# Shaping a nanobody against a Bacteroides glycosyltransferase

The target is a family 2 glycosyltransferase from Bacteroides thetaiotaomicron, possibly just one domain of the protein.

Target sequence: MKKLAIVIPAYKVDFFETVLFSLAQQTCKDFTVYIGEDCSRDDFKSLIEQYSKQLDIVYRRFEVNFGGHDLVAQWNRCIQLTQNEPWLWLFSDDDIMGASLCRMFFLIQ

The binder is a 114-residue nanobody, numbered sequentially along its chain rather than by an antibody scheme.

Starting sequence: QVQLVESGGGLVQVGGSLRLSCVVSGSTNNYFDMGWYRQAPGKRREMVADIFGASNINYAGSVKGRFTISRDNAKKTSYLQMNNVKPEDTGVYYCRLDGLDDYWGQGTQVTVSS

Modelled complex:
Amino acid sequence: MKKLAIVIPAYKVDFFETVLFSLAQQTCKDFTVYIGEDCSRDDFKSLIEQYSKQLDIVYRRFEVNFGGHDLVAQWNRCIQLTQNEPWLWLFSDDDIMGASLCRMFFLIQ
Amino acid sequence: QVQLVESGGGLVQVGGSLRLSCVVSGSTNNYFDMGWYRQAPGKRREMVADIFGASNINYAGSVKGRFTISRDNAKKTSYLQMNNVKPEDTGVYYCRLDGLDDYWGQGTQVTVSS
Repeated sequence: MKKLAIVIPAYKVDFFETVLFSLAQQTCKDFTVYIGEDCSRDDFKSLIEQYSKQLDIVYRRFEVNFGGHDLVAQWNRCIQLTQNEPWLWLFSDDDIMGASLCRMFFLIQ
Repeated sequence: QVQLVESGGGLVQVGGSLRLSCVVSGSTNNYFDMGWYRQAPGKRREMVADIFGASNINYAGSVKGRFTISRDNAKKTSYLQMNNVKPEDTGVYYCRLDGLDDYWGQGTQVTVSS
């Protein structure tokens, strides 16, 4: 089991490839990426398929939008996708991670 | 290629038990969010149970307390234990692997006889 769960509630695809690219560039890959799509009209599947060979990705599209009115419920159901890894980072769908951040994280553990 | 193969279907008497299995092959994921669905003749396919994340399980109200879903991630297998079966449980049972694409098994027939 990986030590880190990176949880991404996803609704807008505009910067999502940049997020996945920054994760793919990490020198340490001791994480699983959990993507919970909030019933978006945007197409996330193509990008996720593209990056699935570089990253361990678990993806779910939810059938009910929560993000507009109950953001905490959206976060909680995305967190429920995880395998109870010891550590969890909640990302937005436009967060960017520097290339060494995962390595730095495990060094301070 | 991802493939799902169900087994364990057949004829069972009312009040009896069956255990269905679904083996996943060709997946590179170590975690298997899986579900069981059923379809009676002339009806829509309906969710029976699913299992996802570390320990999250849902059941349809009509089977809660009688059916149990489980999985073995090491064997890439999901199980549906059907106890105290009723005539309305008759149908084709499908397993589903939740993910980027919807993957379904071929289906296994369960027939409950009185």

The target's site centers on a strand from I57 to R61, flanked by a helix bearing K45, I48 and S52 and a helix end and loop spanning Q80 to N84. All structures here are modeled, so every effect on binding is a prediction, not a measurement.

At the start, binder Y31 and CDR2 rest against the target's Q80–N84 stretch. In CDR3, D98 forms a salt bridge with target R60, and L100 lies against target K45, I48, E49 and Y59.

## Round 1

Together, F32→Y, D33→P, I57→T and D98→S rank better than the start and become the current lead. Binder F32 had no stable contact, whereas Y32 hydrogen-bonds to the backbone of target I57 and lies against V58 and Y59. Binder P33 and T57 make no lasting contact, and S98 gives up the salt bridge to target R60. The tyrosine is a plausible source of the gain, but it is not tested alone.

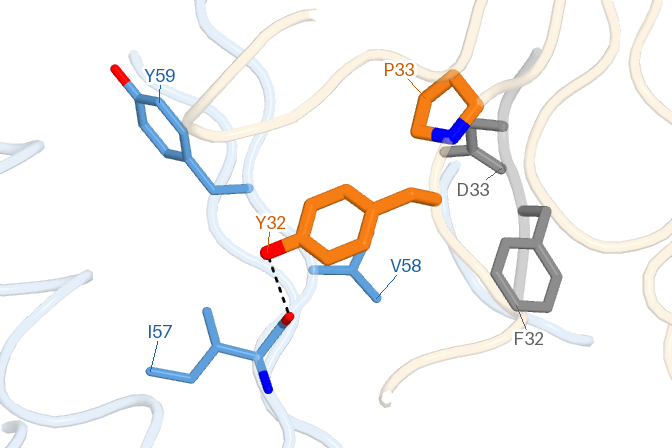
F32→Y and D33→P near target I57, V58 and Y59, with old side chains gray, new ones orange and target residues blue. In every panel, a dashed line is a polar contact in that particular model; the description keeps to bonds found in a majority of the models.

## Round 2

N58→D leaves the ranking about the same and is not kept. Neither side chain engages the target, which probably explains why the added charge matters little.

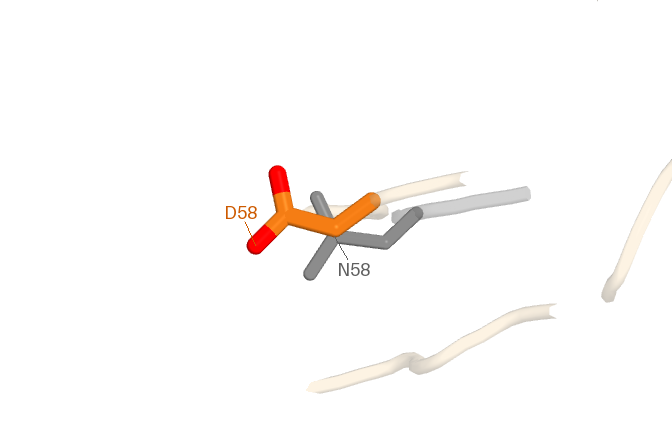
N58→D, with no target residue near enough to draw.

## Round 3

With F52→L, N56→R, G99→P and L100→E, predicted binding is far weaker. No reliable pose emerges, so only the old contacts can guide us. Binder F52 and N56 both met target Q80, G99 grazed Y59, and L100 sat beside I48 and E49. A glutamate there could be repelled by E49, and proline restricts the backbone, but any of the replacements may be responsible.

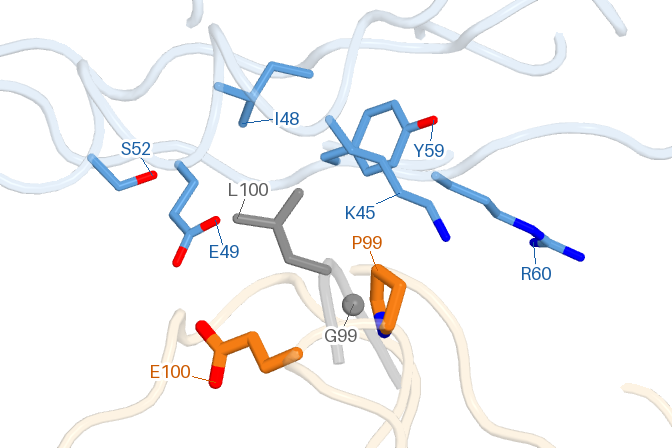
L100→E and G99→P laid onto the earlier pose, near target K45, I48, E49, S52, Y59 and R60.

## Round 4

Pairing F52→Y with N58→D makes no real difference to the ranking, and the lead stands. Where binder F52 rested on target Q80, the tyrosine only brushes Q80 and R60, while D58 stays clear. The extra hydroxyl seems tolerated without finding a partner.

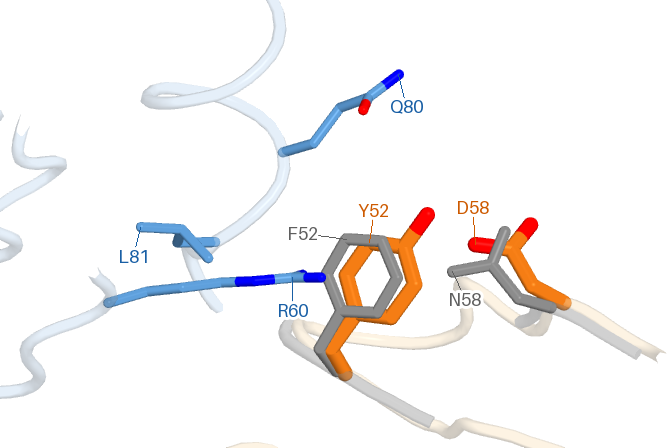
F52→Y and N58→D, with target R60, Q80 and L81.

## Round 5

The combination N29→Q, Y32→F, G53→Y and L100→Q ranks far worse. The models give no trustworthy placement. In the lead, binder N29 and Y32 hydrogen-bond to the backbone of target I57, G53 bonds to Q83 through its own backbone, and L100 supplies nonpolar packing. Losing a hydroxyl, crowding the glycine position and making the leucine site polar are all possible costs.

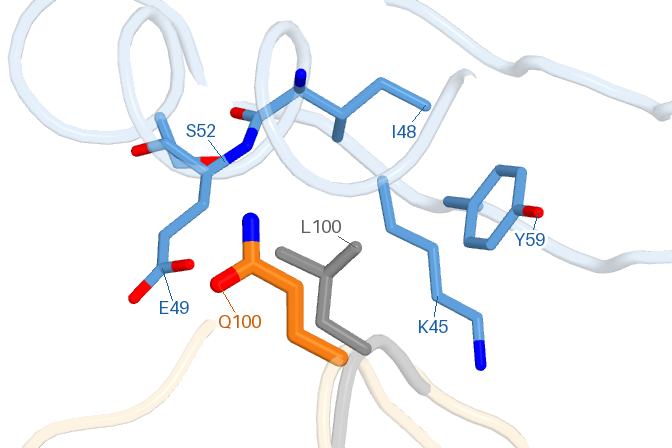
L100→Q laid onto the earlier pose, among target K45, I48, E49, S52 and Y59.

## Round 6

A54→S on its own ranks worse. Binder A54 made a backbone-to-backbone hydrogen bond with target T82 and nestled against Q83 and N84; the serine variant has no dependable pose. Serine could in principle make the same bond, so I suspect its hydroxyl fits poorly where a methyl sat against the loop.

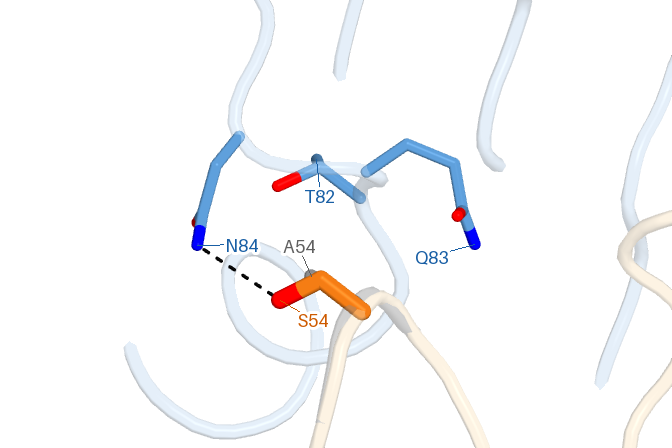
A54→S beside target T82, Q83 and N84.

## Round 7

Predicted binding becomes much weaker with Y31→V and G53→N. Both binder positions touched target Q83, through packing and a backbone hydrogen bond respectively, and the variant cannot be placed with confidence. Valine may be too short to replace the ring, or asparagine may disturb a turn that suits glycine.

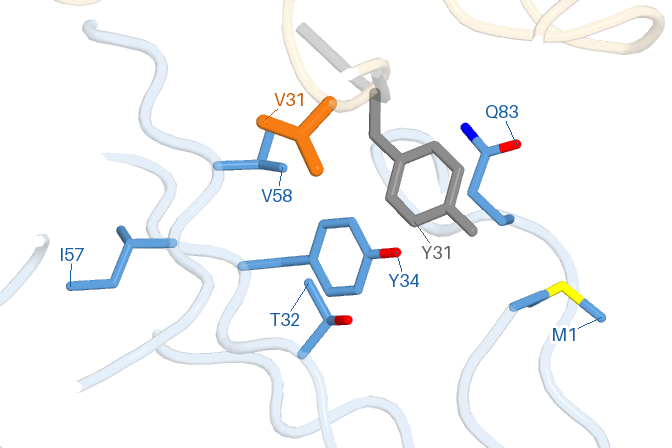
Y31→V laid onto the earlier pose, with target residues including I57, V58 and Q83.

## Round 8

Y32→L with L100→W also ranks far worse. Leucine lacks the hydroxyl of binder Y32, which bonded to target I57, and tryptophan needs much more room than L100 occupied between the target's helix and Y59. Without a credible pose, neither explanation can be preferred.

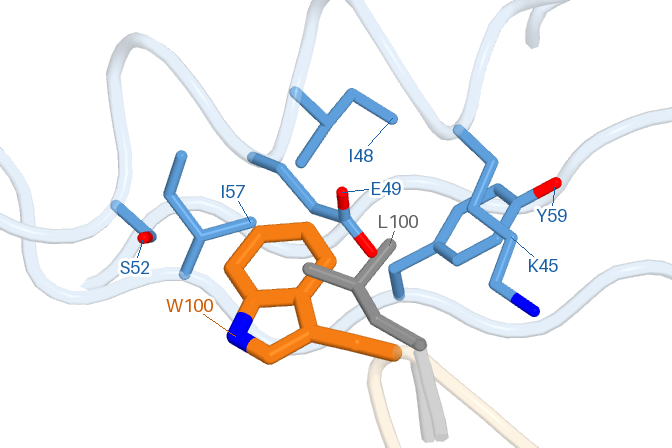
L100→W near target K45, I48, E49, S52, I57 and Y59.

## Round 9

F52→Y and S55→G give stronger predicted binding, and both enter the lead. The pose shifts, and binder Y52 now lies against target L81 as well as Q80. Binder Y31 gains a hydrogen bond to target D56, and both Y31 and P33 settle onto target V58. In exchange, binder Y32 loses its bond to target I57 and its packing on Y59, and binder A54 loses its backbone bond to T82.

Position 55 makes no stable contact before or after. Since the tyrosine brought no gain in round 4, glycine may help by letting CDR2 adopt a new shape, though it is never tested alone.

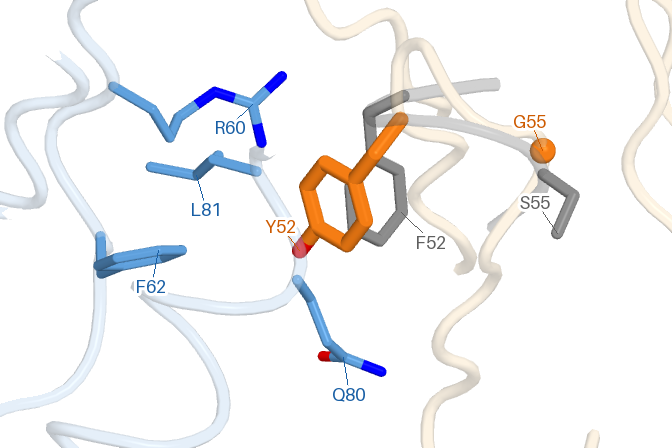
F52→Y and S55→G, with target R60, F62, Q80 and L81.

## Round 10

A variant carrying Y31→V, P33→L, N56→F and L100→I ranks far worse. Its pose is unresolved. Valine cannot reproduce binder Y31's bond to target D56, nor phenylalanine the side-chain hydrogen bonding that N56 can offer the backbone of target Q80. Binder P33, on target V58 and R60, and L100, now on target S52 and I57, also change shape, so the cause remains open.

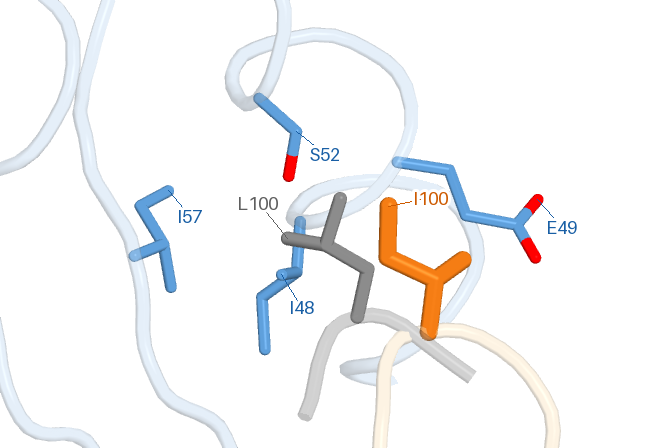
L100→I near target I48, E49, S52 and I57.

## Round 11

Under N58→E and D102→N, predicted binding is much weaker. Binder N58 only grazed target Q80, and D102 only grazed K45. No convincing pose is found, and such marginal contacts do not explain the size of the loss.

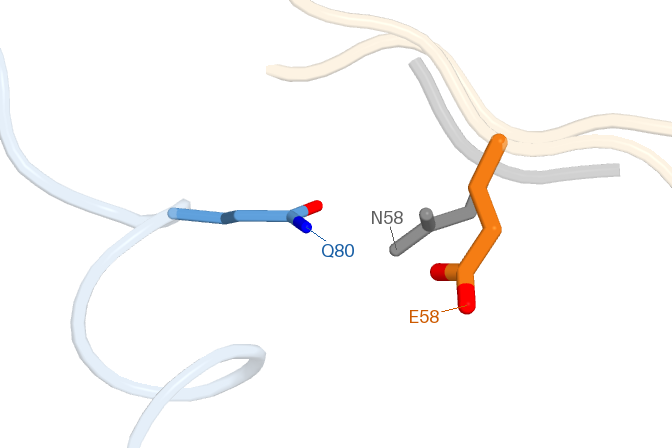
N58→E beside target Q80.

## Round 12

Y52→F together with D102→E ranks far worse. The complex is too uncertain to read. Binder Y52 lay on target Q80 and L81, yet phenylalanine served in earlier leads. Either the shifted pose depends on the hydroxyl, or lengthening D102 matters more than its faint contact with target K45 suggests.

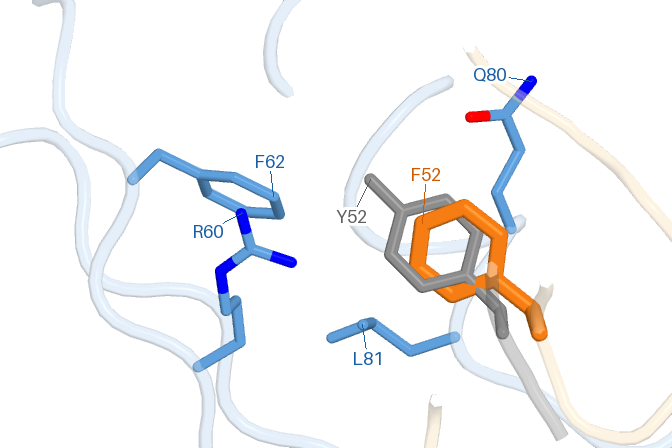
Y52→F with target R60, F62, Q80 and L81.

## Round 13

N58→D, tried on the current lead, ranks about level with it and is left behind. Both side chains just skim target Q80. Binder Y31 loses its hydrogen bond to target D56 with no evident penalty, suggesting that this bond is not decisive.

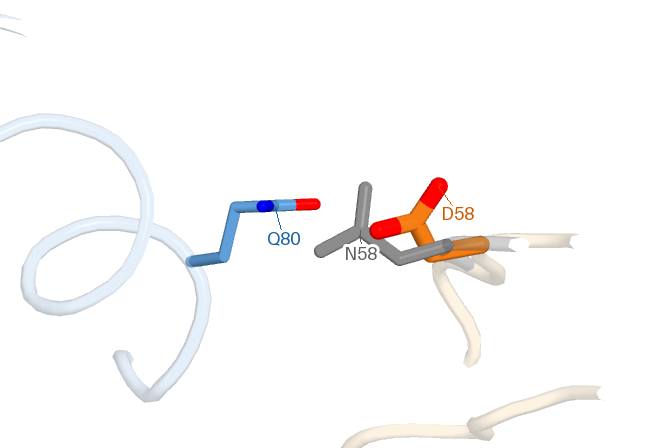
N58→D beside target Q80.

## Round 14

P33→L alone makes predicted binding far weaker. Binder P33 sat against target V58 and R60, and the leucine variant finds no reliable pose. The compact ring may fit where a longer, branched side chain cannot, and may also hold CDR1 in shape. This replacement could by itself account for round 10.

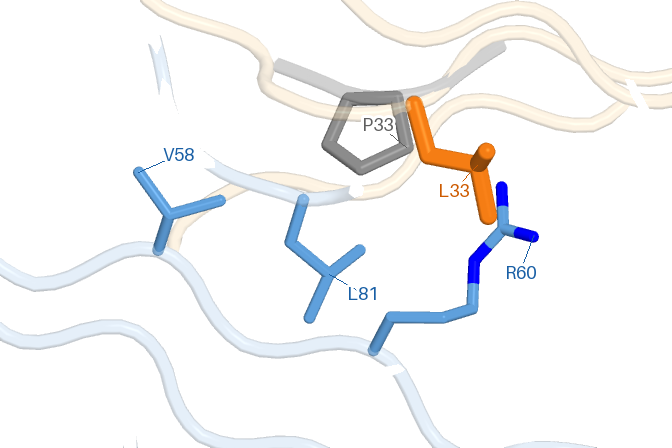
P33→L laid onto the earlier pose, near target V58, R60 and L81.

## Round 15

N29→K ranks better and joins the lead. Neither residue holds a contact with the target in this pose. Elsewhere, binder Y31 gains packing on target D56, and framework R45 forms a salt bridge with target E63. The benefit appears indirect, perhaps through charge or loop conformation, and the local contacts do not explain it.

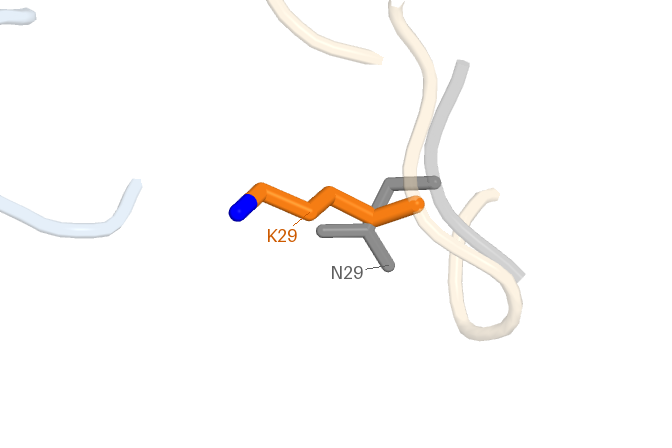
N29→K, with no target residue close enough to show.

## Round 16

The set Y52→S, N58→H, S98→R and D102→R ranks far worse. It yields no dependable model of the complex. Serine removes the binder's ring from target Q80 and L81. Binder S98 hydrogen-bonded to target R60 and D102 grazed R61, so both new arginines could face like charges. Binder N58 was peripheral, but individual effects cannot be separated.

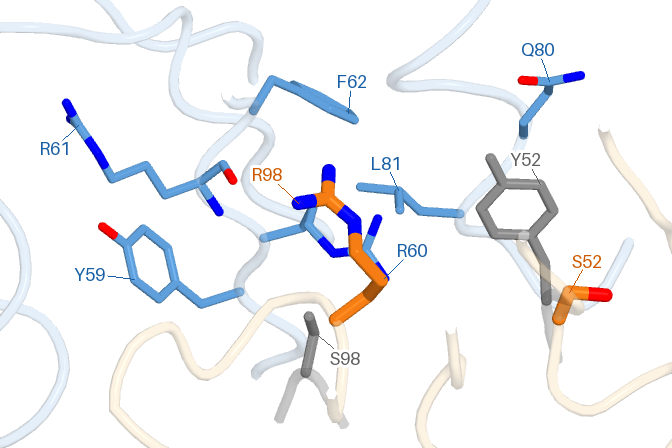
S98→R and Y52→S laid onto the earlier pose, near target Y59, R60, R61, F62, Q80 and L81.

## Round 17

With P33→L and Y52→L, predicted binding is much weaker. The binder loses its proline against target V58 and its aromatic ring against Q80 and L81, and no secure pose results. Because P33→L was already damaging alone, this says little about leucine at 52.

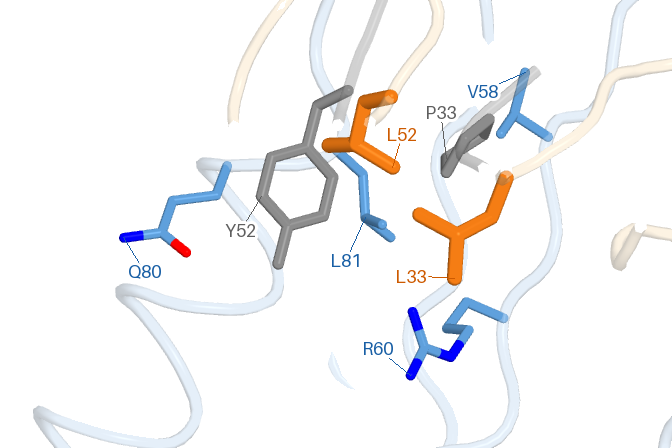
Y52→L and P33→L with target V58, R60, Q80 and L81.

## The final design

The best design is the round 15 lead, carrying N29→K, F32→Y, D33→P, F52→Y, S55→G, I57→T and D98→S. It ranks far better than the start, although its predicted interface is only moderately confident.

Final sequence: QVQLVESGGGLVQVGGSLRLSCVVSGSTKNYYPMGWYRQAPGKRREMVADIYGAGNTNYAGSVKGRFTISRDNAKKTSYLQMNNVKPEDTGVYYCRLSGLDDYWGQGTQVTVSS

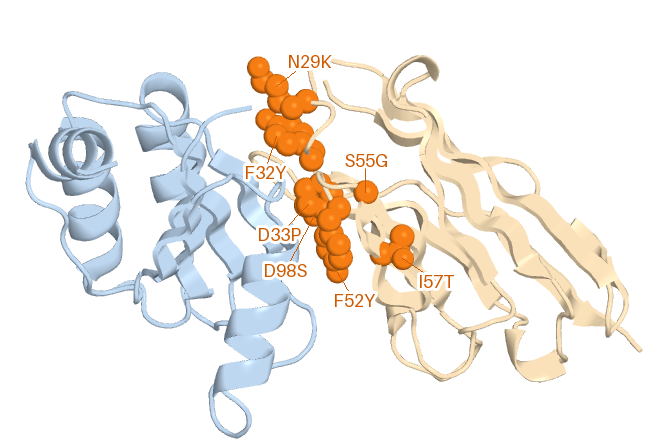
The final complex, with the target pale blue, the binder pale orange and side chains that differ from the start as orange spheres.

## What this target wants

The predictions favor covering target V58 with binder Y31, Y32 and the compact P33, with Y31 also reaching target D56 and Q83. In CDR2 they favor an aromatic at 52 against target Q80 and L81, here tyrosine accompanied by G55. Small A54 fits against target Q83 and N84, and polar N56 bonds to the backbone of Q80.

Around target R60, the final model uses binder D50 for a salt bridge and S98 for a hydrogen bond. Binder G99 pairs with the backbone of target Y59, L100 rests on target S52 and I57, and D101 bridges to target K45. Binder R45 and R96 meet target E63, though R96 also lies near the like charge of R60. The roles of R45, D50, R96 and D101 are untested by replacement. Lysine at 29 is favored without a direct contact, while 58 accepts asparagine or aspartate.

The clearest things to avoid are leucine at 33 and serine at 54, each unfavorable alone. Every variant replacing binder Y31, G53, N56, L100 or D102 also ranks far worse, but always alongside other changes, so the predictions support keeping those residues more tentatively.